Student: The target is an antitoxin epsilon/PezA domain-containing protein from Fusobacteriales, possibly a single domain of it: MASLYEINLRREILREKSAEILADYDKYLDENNISYESLNPVRVLEKIISEIYRNIFKPEYETIEKLNEANIKLDLALEVLKKLN

The starting binder is a nanobody: QVQLVESGGGLAKPGGSLRLSCVATGTINFVLAMGWYRQAPGKDRELVAEIGNRGSKKYADSVKGRFTISRDDAKNAVYLQMSDLKSEDTAVYYCNIDMLQVDEDTLELESYWGQGTRVTVSS

Here is the predicted structure of the unmutated complex.
Amino acid sequence: MASLYEINLRREILREKSAEILADYDKYLDENNISYESLNPVRVLEKIISEIYRNIFKPEYETIEKLNEANIKLDLALEVLKKLN
Amino acid sequence: QVQLVESGGGLAKPGGSLRLSCVATGTINFVLAMGWYRQAPGKDRELVAEIGNRGSKKYADSVKGRFTISRDDAKNAVYLQMSDLKSEDTAVYYCNIDMLQVDEDTLELESYWGQGTRVTVSS
Repeated sequence: MASLYEINLRREILREKSAEILADYDKYLDENNISYESLNPVRVLEKIISEIYRNIFKPEYETIEKLNEANIKLDLALEVLKKLN
Repeated sequence: QVQLVESGGGLAKPGGSLRLSCVATGTINFVLAMGWYRQAPGKDRELVAEIGNRGSKKYADSVKGRFTISRDDAKNAVYLQMSDLKSEDTAVYYCNIDMLQVDEDTLELESYWGQGTRVTVSS
């Protein structure tokens, strides 16, 4: 089991990563007038990243498995962002 | 679920022109990028041109100034206008579409490929 210190370091890295990704997603969504209630896949992905950002220090993210799952979603979001040009 | 139909390949002389077309049919949700790749005999497949969701275009150095990519989102189509063709442009050209698929709470980035259309440039 990873130490709480190690887990909290990973949480901070993921929080910063998610914040940077969210800034770009929110810009795209605003520029294209995509509402919060939209089923547009970019909006759905932004909501997933936002959930990670808000909750990364809550108990559901206190395991390596959950941190790995979160990072996989953030990596997908980055790949999508590269294609939104 | 998604099928790509390519057309426009064939035989050309050096200096000539061809226009490749690719139309996507099926369940088309959110297209992130559309592009053209090519593969010459004995070589790896390489990117020729790609057009992004917001119209940004990217070209291989070997085709810049000679090829133009464009898309028609209403038809889910991508085109490659090939001009000033050279023998080294001889290859099978493949259409590619990257899509973001949403199925309930799952998100997937999926790539679809056409069967290829042959372009032969010979003197």

How does it sit?

Tutor: It lies against the target's helices. Numbering each chain sequentially, binder Phe30 and Leu32 in CDR1 and Leu100, Val102 and Leu107 in CDR3 cover a hydrophobic surface including target Pro41, Val44, Leu45 and Val80. Binder Glu50 and Asp98 form salt bridges with target Lys83, while CDR2 hydrogen-bonds to the target's C-terminal backbone. Every structure and outcome here comes from computation rather than experiment.

Student: How does mutating binder Asp98 to Asn, at its salt bridge with target Lys83, affect the favourability of binding?

Tutor: It is predicted to go up, and this becomes the baseline. Asn98 still rests against Lys83, and binder Leu107 gains contact with target Lys73. With binder Glu50 already pairing with Lys83, another partly buried charge may not repay the cost of shedding water.

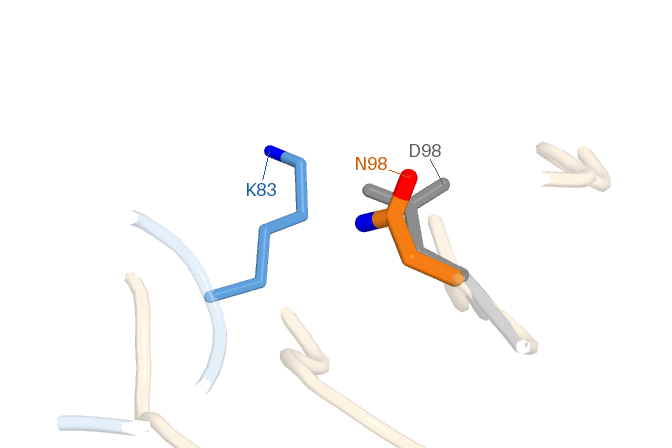
Binder Asp98 to Asn beside target Lys83, with the old side chain gray, the new one orange and the target blue. Dashes in these pictures mark polar contacts in a single prediction; the description keeps to bonds found in a majority of the models.

Student: Binder Val102 touches target Pro41 and Val44. Does Val102 to Thr make a stronger binder?

Tutor: No, a weaker one is predicted. Thr102 has no lasting target contact, and binder Leu107 shifts from target Lys73 and Leu76 toward Pro41 and Val44. A hydroxyl probably suits this nonpolar patch poorly.

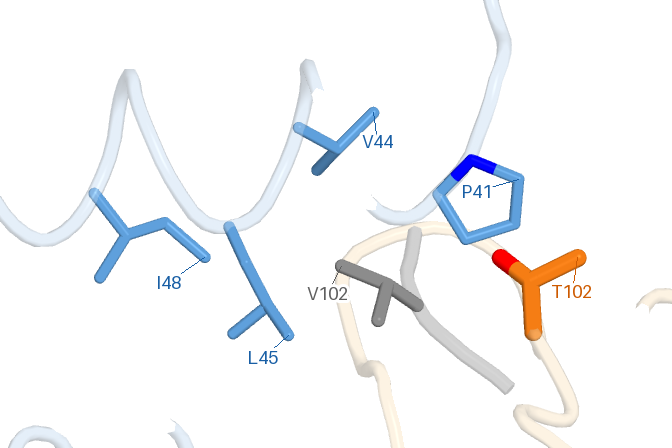
Binder Val102 to Thr, with target Pro41, Val44, Leu45 and Ile48.

Student: Binder Leu109 lies against target Leu76. Is Leu109 to Asn an upgrade?

Tutor: No, a predicted downgrade. Asn109 still meets Leu76, but binder Leu32 loses target Leu84, and binder Leu107 loses target Lys73. An amide is likely a poorer partner for leucine.

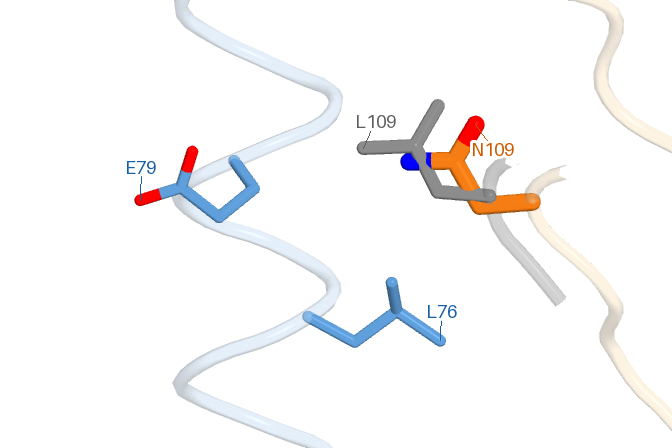
Binder Leu109 to Asn, with target Leu76 and Glu79.

Student: Back beside target Pro41 and Val44, would binder Val102 to Leu give a stronger or weaker candidate?

Tutor: Weaker, the prediction suggests. Leu102 keeps only Val44, and binder Leu107 loses target Lys73 and Leu76. Together with the threonine result, this suggests that both valine's shape and its nonpolar character matter.

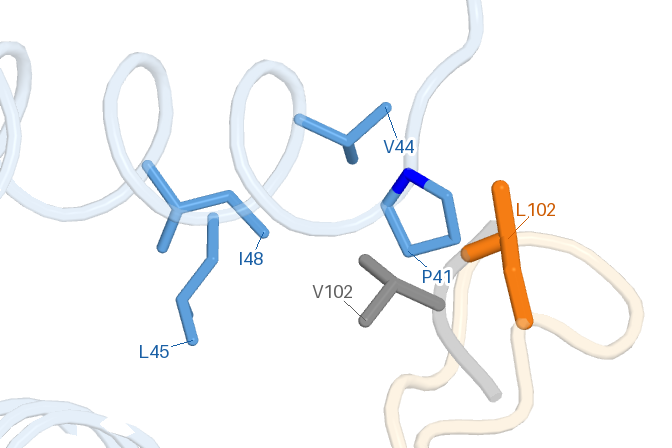
Binder Val102 to Leu, with target Pro41, Val44, Leu45 and Ile48.

Student: What does binder Leu109 to Ile, at the contact with target Leu76, do to binding?

Tutor: Computed binding becomes more favourable, so the baseline takes Ile109 alongside Asn98. Ile109 reaches target Glu79 and Val80. Branching nearer the backbone may fit this helix better while keeping the position hydrophobic.

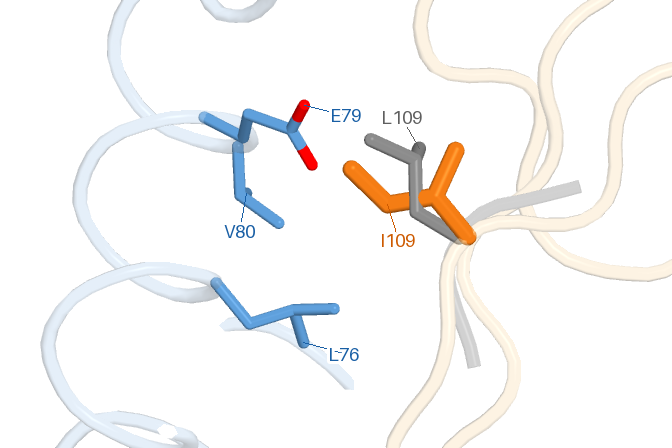
Binder Leu109 to Ile, with target Leu76, Glu79 and Val80.

Student: Binder Arg54 touches target Tyr28, Leu84 and Asn85, with a salt bridge to Glu31 and a backbone hydrogen bond to Asn85. Is the Arg54 to Asn design stronger?

Tutor: No, it is expected to bind about as well, and Arg54 stays. Asn54 touches Leu84 and hydrogen-bonds to the Leu84 and Asn85 backbone. That may offset losing the salt bridge and the backbone bonds from binder Gly55 and Ser56 to Asn85.

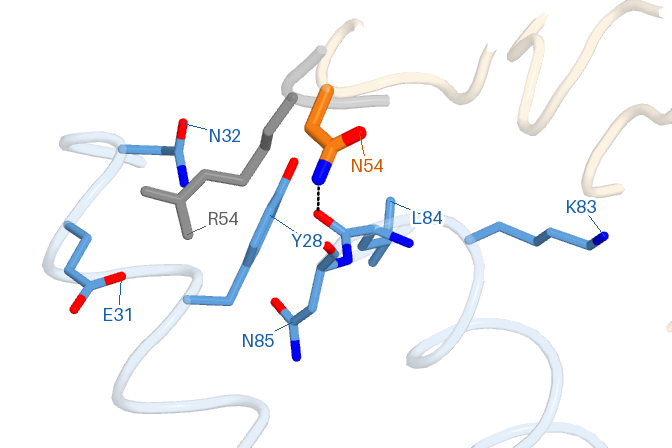
Binder Arg54 to Asn, with target residues including Tyr28, Glu31, Leu84 and Asn85.

Student: Binder Phe30 covers target Pro41 and Val42. Is Phe30 to Ile an upgrade?

Tutor: No, a large predicted downgrade. Ile30 keeps only Pro41, and binder Asn98 loses a hydrogen bond that it makes to target Lys83 in the baseline. Contacts appear elsewhere, including binder Leu100 with Val42, but apparently cannot replace the broad aromatic ring.

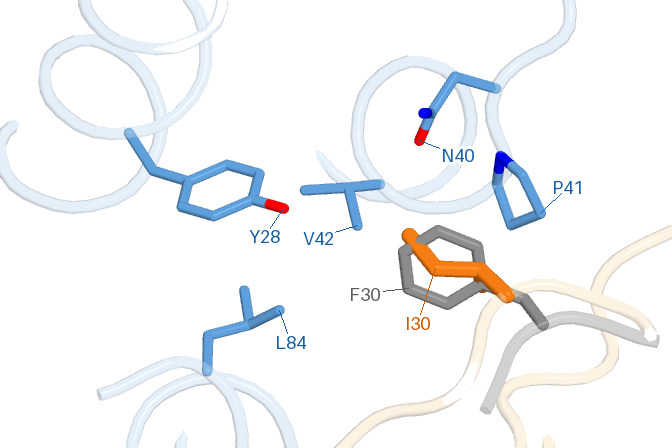
Binder Phe30 to Ile, with target residues including Pro41, Val42 and Leu84.

Student: Binder Leu100 sits among target Pro41, Leu45 and Val80. Would Leu100 to Tyr be stronger or weaker?

Tutor: Far weaker, by prediction. The binder cannot be placed reliably, so there are no new contacts to interpret. Tyrosine may be too bulky or polar for this hollow.

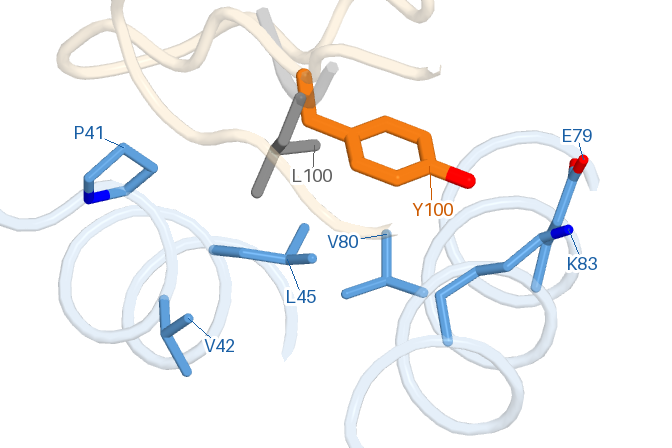
Binder Leu100 to Tyr, with target residues including Pro41, Leu45 and Val80.

Student: Binder Leu107 contacts target Leu45, Lys73 and Leu76, while binder Glu108 grazes Leu76. How do Leu107 to Phe and Glu108 to Met together affect favourability?

Tutor: It rises greatly in the prediction, and both enter the baseline. Phe107 keeps leucine's partners and adds target Ile48, Ile49 and Ala77, whereas Met108 only grazes Leu76. The ring plausibly fills space between the helices, though this design alone cannot separate the mutations.

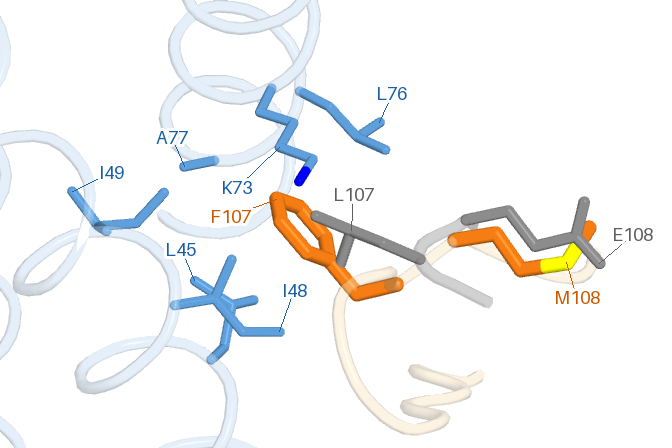
Binder Leu107 to Phe and Glu108 to Met, with target Leu45, Ile48, Ile49, Lys73, Leu76 and Ala77.

Student: Binder Thr106 brushes target Ile48, as binder Met108 does target Leu76. Does Thr106 to Asp with Met108 to Glu bind more strongly?

Tutor: No, modelled binding is about equal, so the baseline stands. Asp106 skims target Ile48 and Lys73, and Glu108 skims Leu76. Since glutamate returns without evident cost, Phe107 probably supplies the earlier gain, although Asp106 clouds the comparison.

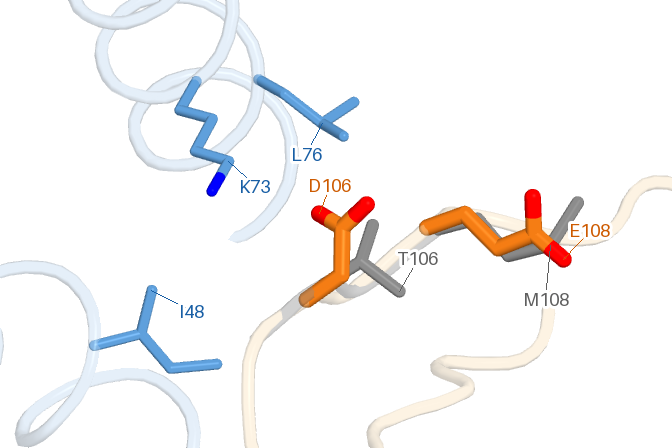
Binder Thr106 to Asp and Met108 to Glu, with target Ile48, Lys73 and Leu76.

Student: Binder Ala33 rests against target Lys83. Is Ala33 to Ile an upgrade?

Tutor: No, a computed downgrade. Ile33 still touches Lys83 and binder Asn98 regains its hydrogen bond there, but the lysine loses its salt bridge with binder Glu50 and its backbone bond with binder Asn53. The extra bulk may displace it.

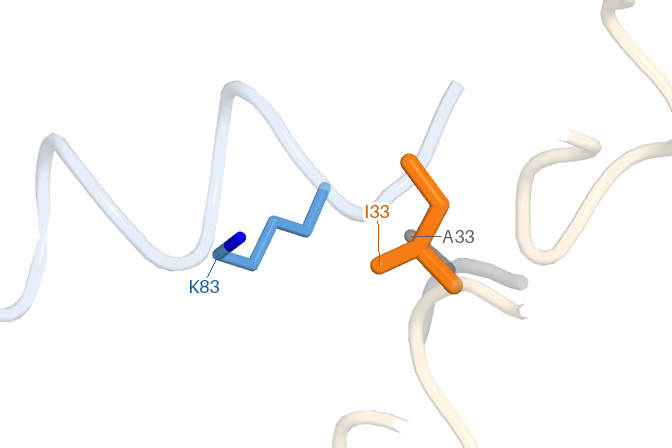
Binder Ala33 to Ile, with target Lys83.

Student: Suppose that mutation beside target Lys83, Ala33 to Ile, comes with binder Ser111 to Asp, where serine has no stable target contact. Stronger or weaker?

Tutor: Weaker than the baseline, the prediction suggests. Asp111 finds no steady partner either. The same Glu50 and Asn53 bonds disappear, and binder Leu32 loses target Val80, consistent with crowding by Ile33.

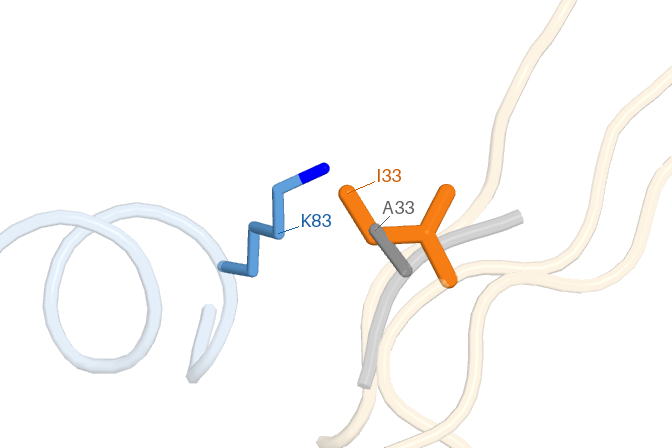
Binder Ala33 to Ile beside target Lys83.

Student: Binder Val31 has no lasting target contact, and Thr106 only brushes target Ile48. How do Val31 to Ile and Thr106 to Asp affect binding?

Tutor: Predicted favourability is essentially unaffected, and neither is kept. Ile31 remains unengaged, while Asp106 lightly touches target Ile48 and Lys73. Both positions seem peripheral.

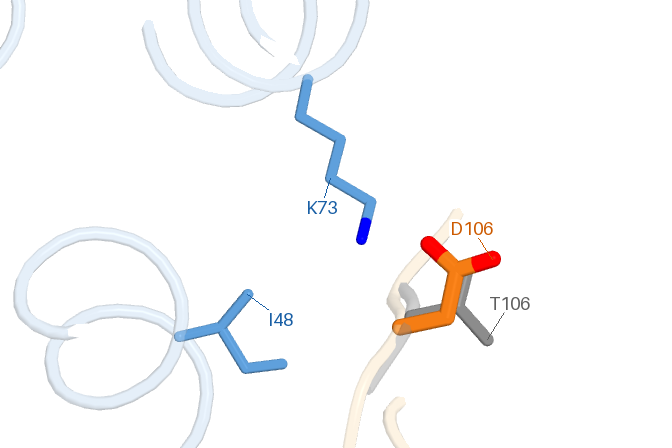
Binder Thr106 to Asp, with target Ile48 and Lys73.

Student: Does combining binder Ala33 to Ile, against target Lys83, with Thr106 to Asp, at the edge of target Ile48, make a stronger binder?

Tutor: No, it is predicted to be weaker. Ile33 contacts Lys83, and Asp106 grazes target Ile48 and Lys73. Binder Glu50 loses its salt bridge, as in the other Ile33 designs, making that a likely cause.

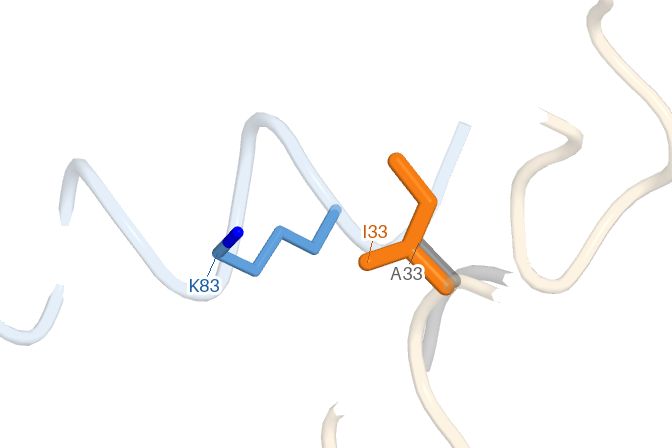
Binder Ala33 to Ile next to target Lys83.

Student: Is binder Val31 to Ile alone an upgrade, given that valine has no steady target partner?

Tutor: No, more of a predicted sidegrade, so Val31 stays. Ile31 also lacks a partner, which probably explains the indifference.

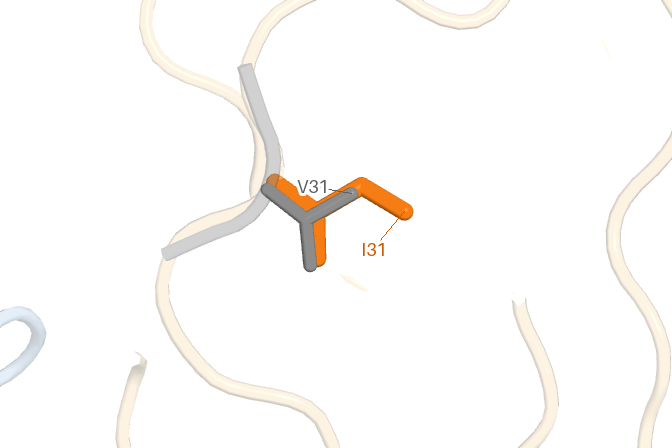
Binder Val31 to Ile, with no target residue near enough to draw.

Student: Binder Gly52 scarcely reaches target Lys83 and Asn85, and binder Ser111 has no stable contact. Would Gly52 to Asn with Ser111 to Asp be stronger or weaker?

Tutor: Weaker, as modelled. Asn52 hydrogen-bonds to the backbone of target Lys83 and Leu84, while Asp111 stays unengaged. However, binder Phe30, Ala33 and Asn53 lose their respective interactions with target Leu84, Lys83 and Tyr28. A side chain at 52 may disrupt the close fit, though neither mutation is isolated.

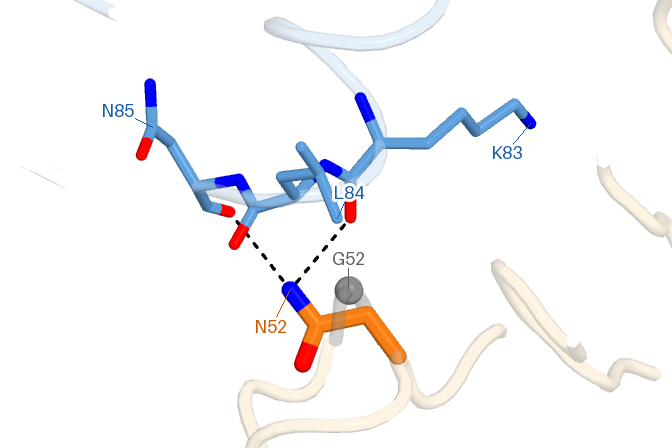
Binder Gly52 to Asn, with target Lys83, Leu84 and Asn85.

Student: Which design comes out best overall?

Tutor: The one carrying Asp98 to Asn, Leu107 to Phe, Glu108 to Met and Leu109 to Ile. Its interface is confidently modelled, and it is predicted to bind far better than the start: QVQLVESGGGLAKPGGSLRLSCVATGTINFVLAMGWYRQAPGKDRELVAEIGNRGSKKYADSVKGRFTISRDDAKNAVYLQMSDLKSEDTAVYYCNINMLQVDEDTFMIESYWGQGTRVTVSS

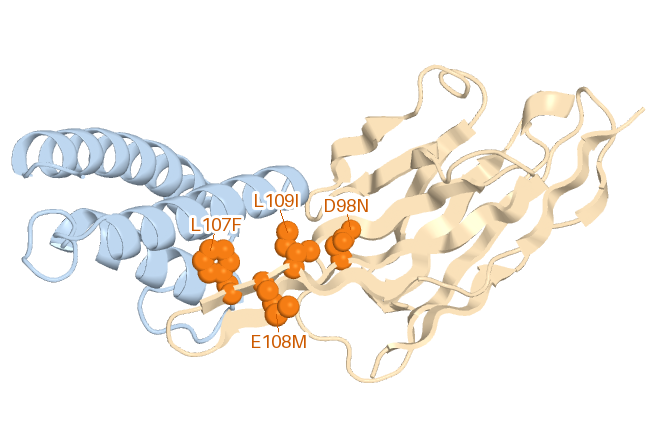
The final complex, with the target pale blue, the binder pale orange and side chains that differ from the start as orange spheres.

Student: What does this target want from a binder?

Tutor: The predictions favour well-fitted hydrophobic side chains across its helices: aromatic rings at binder positions 30 and 107, leucine at 100, valine at 102 and isoleucine at 109. Around target Lys83, they favour neutral Asn98, small Ala33, probably Gly52, and an intact Glu50 salt bridge, with CDR2 holding the target's terminal backbone. Binder positions 31, 54, 106 and 108 appear to tolerate the mutations tried.

They argue against polar residues at 102 and 109, extra bulk at 33, 100 and 102, and giving up the ring at 30.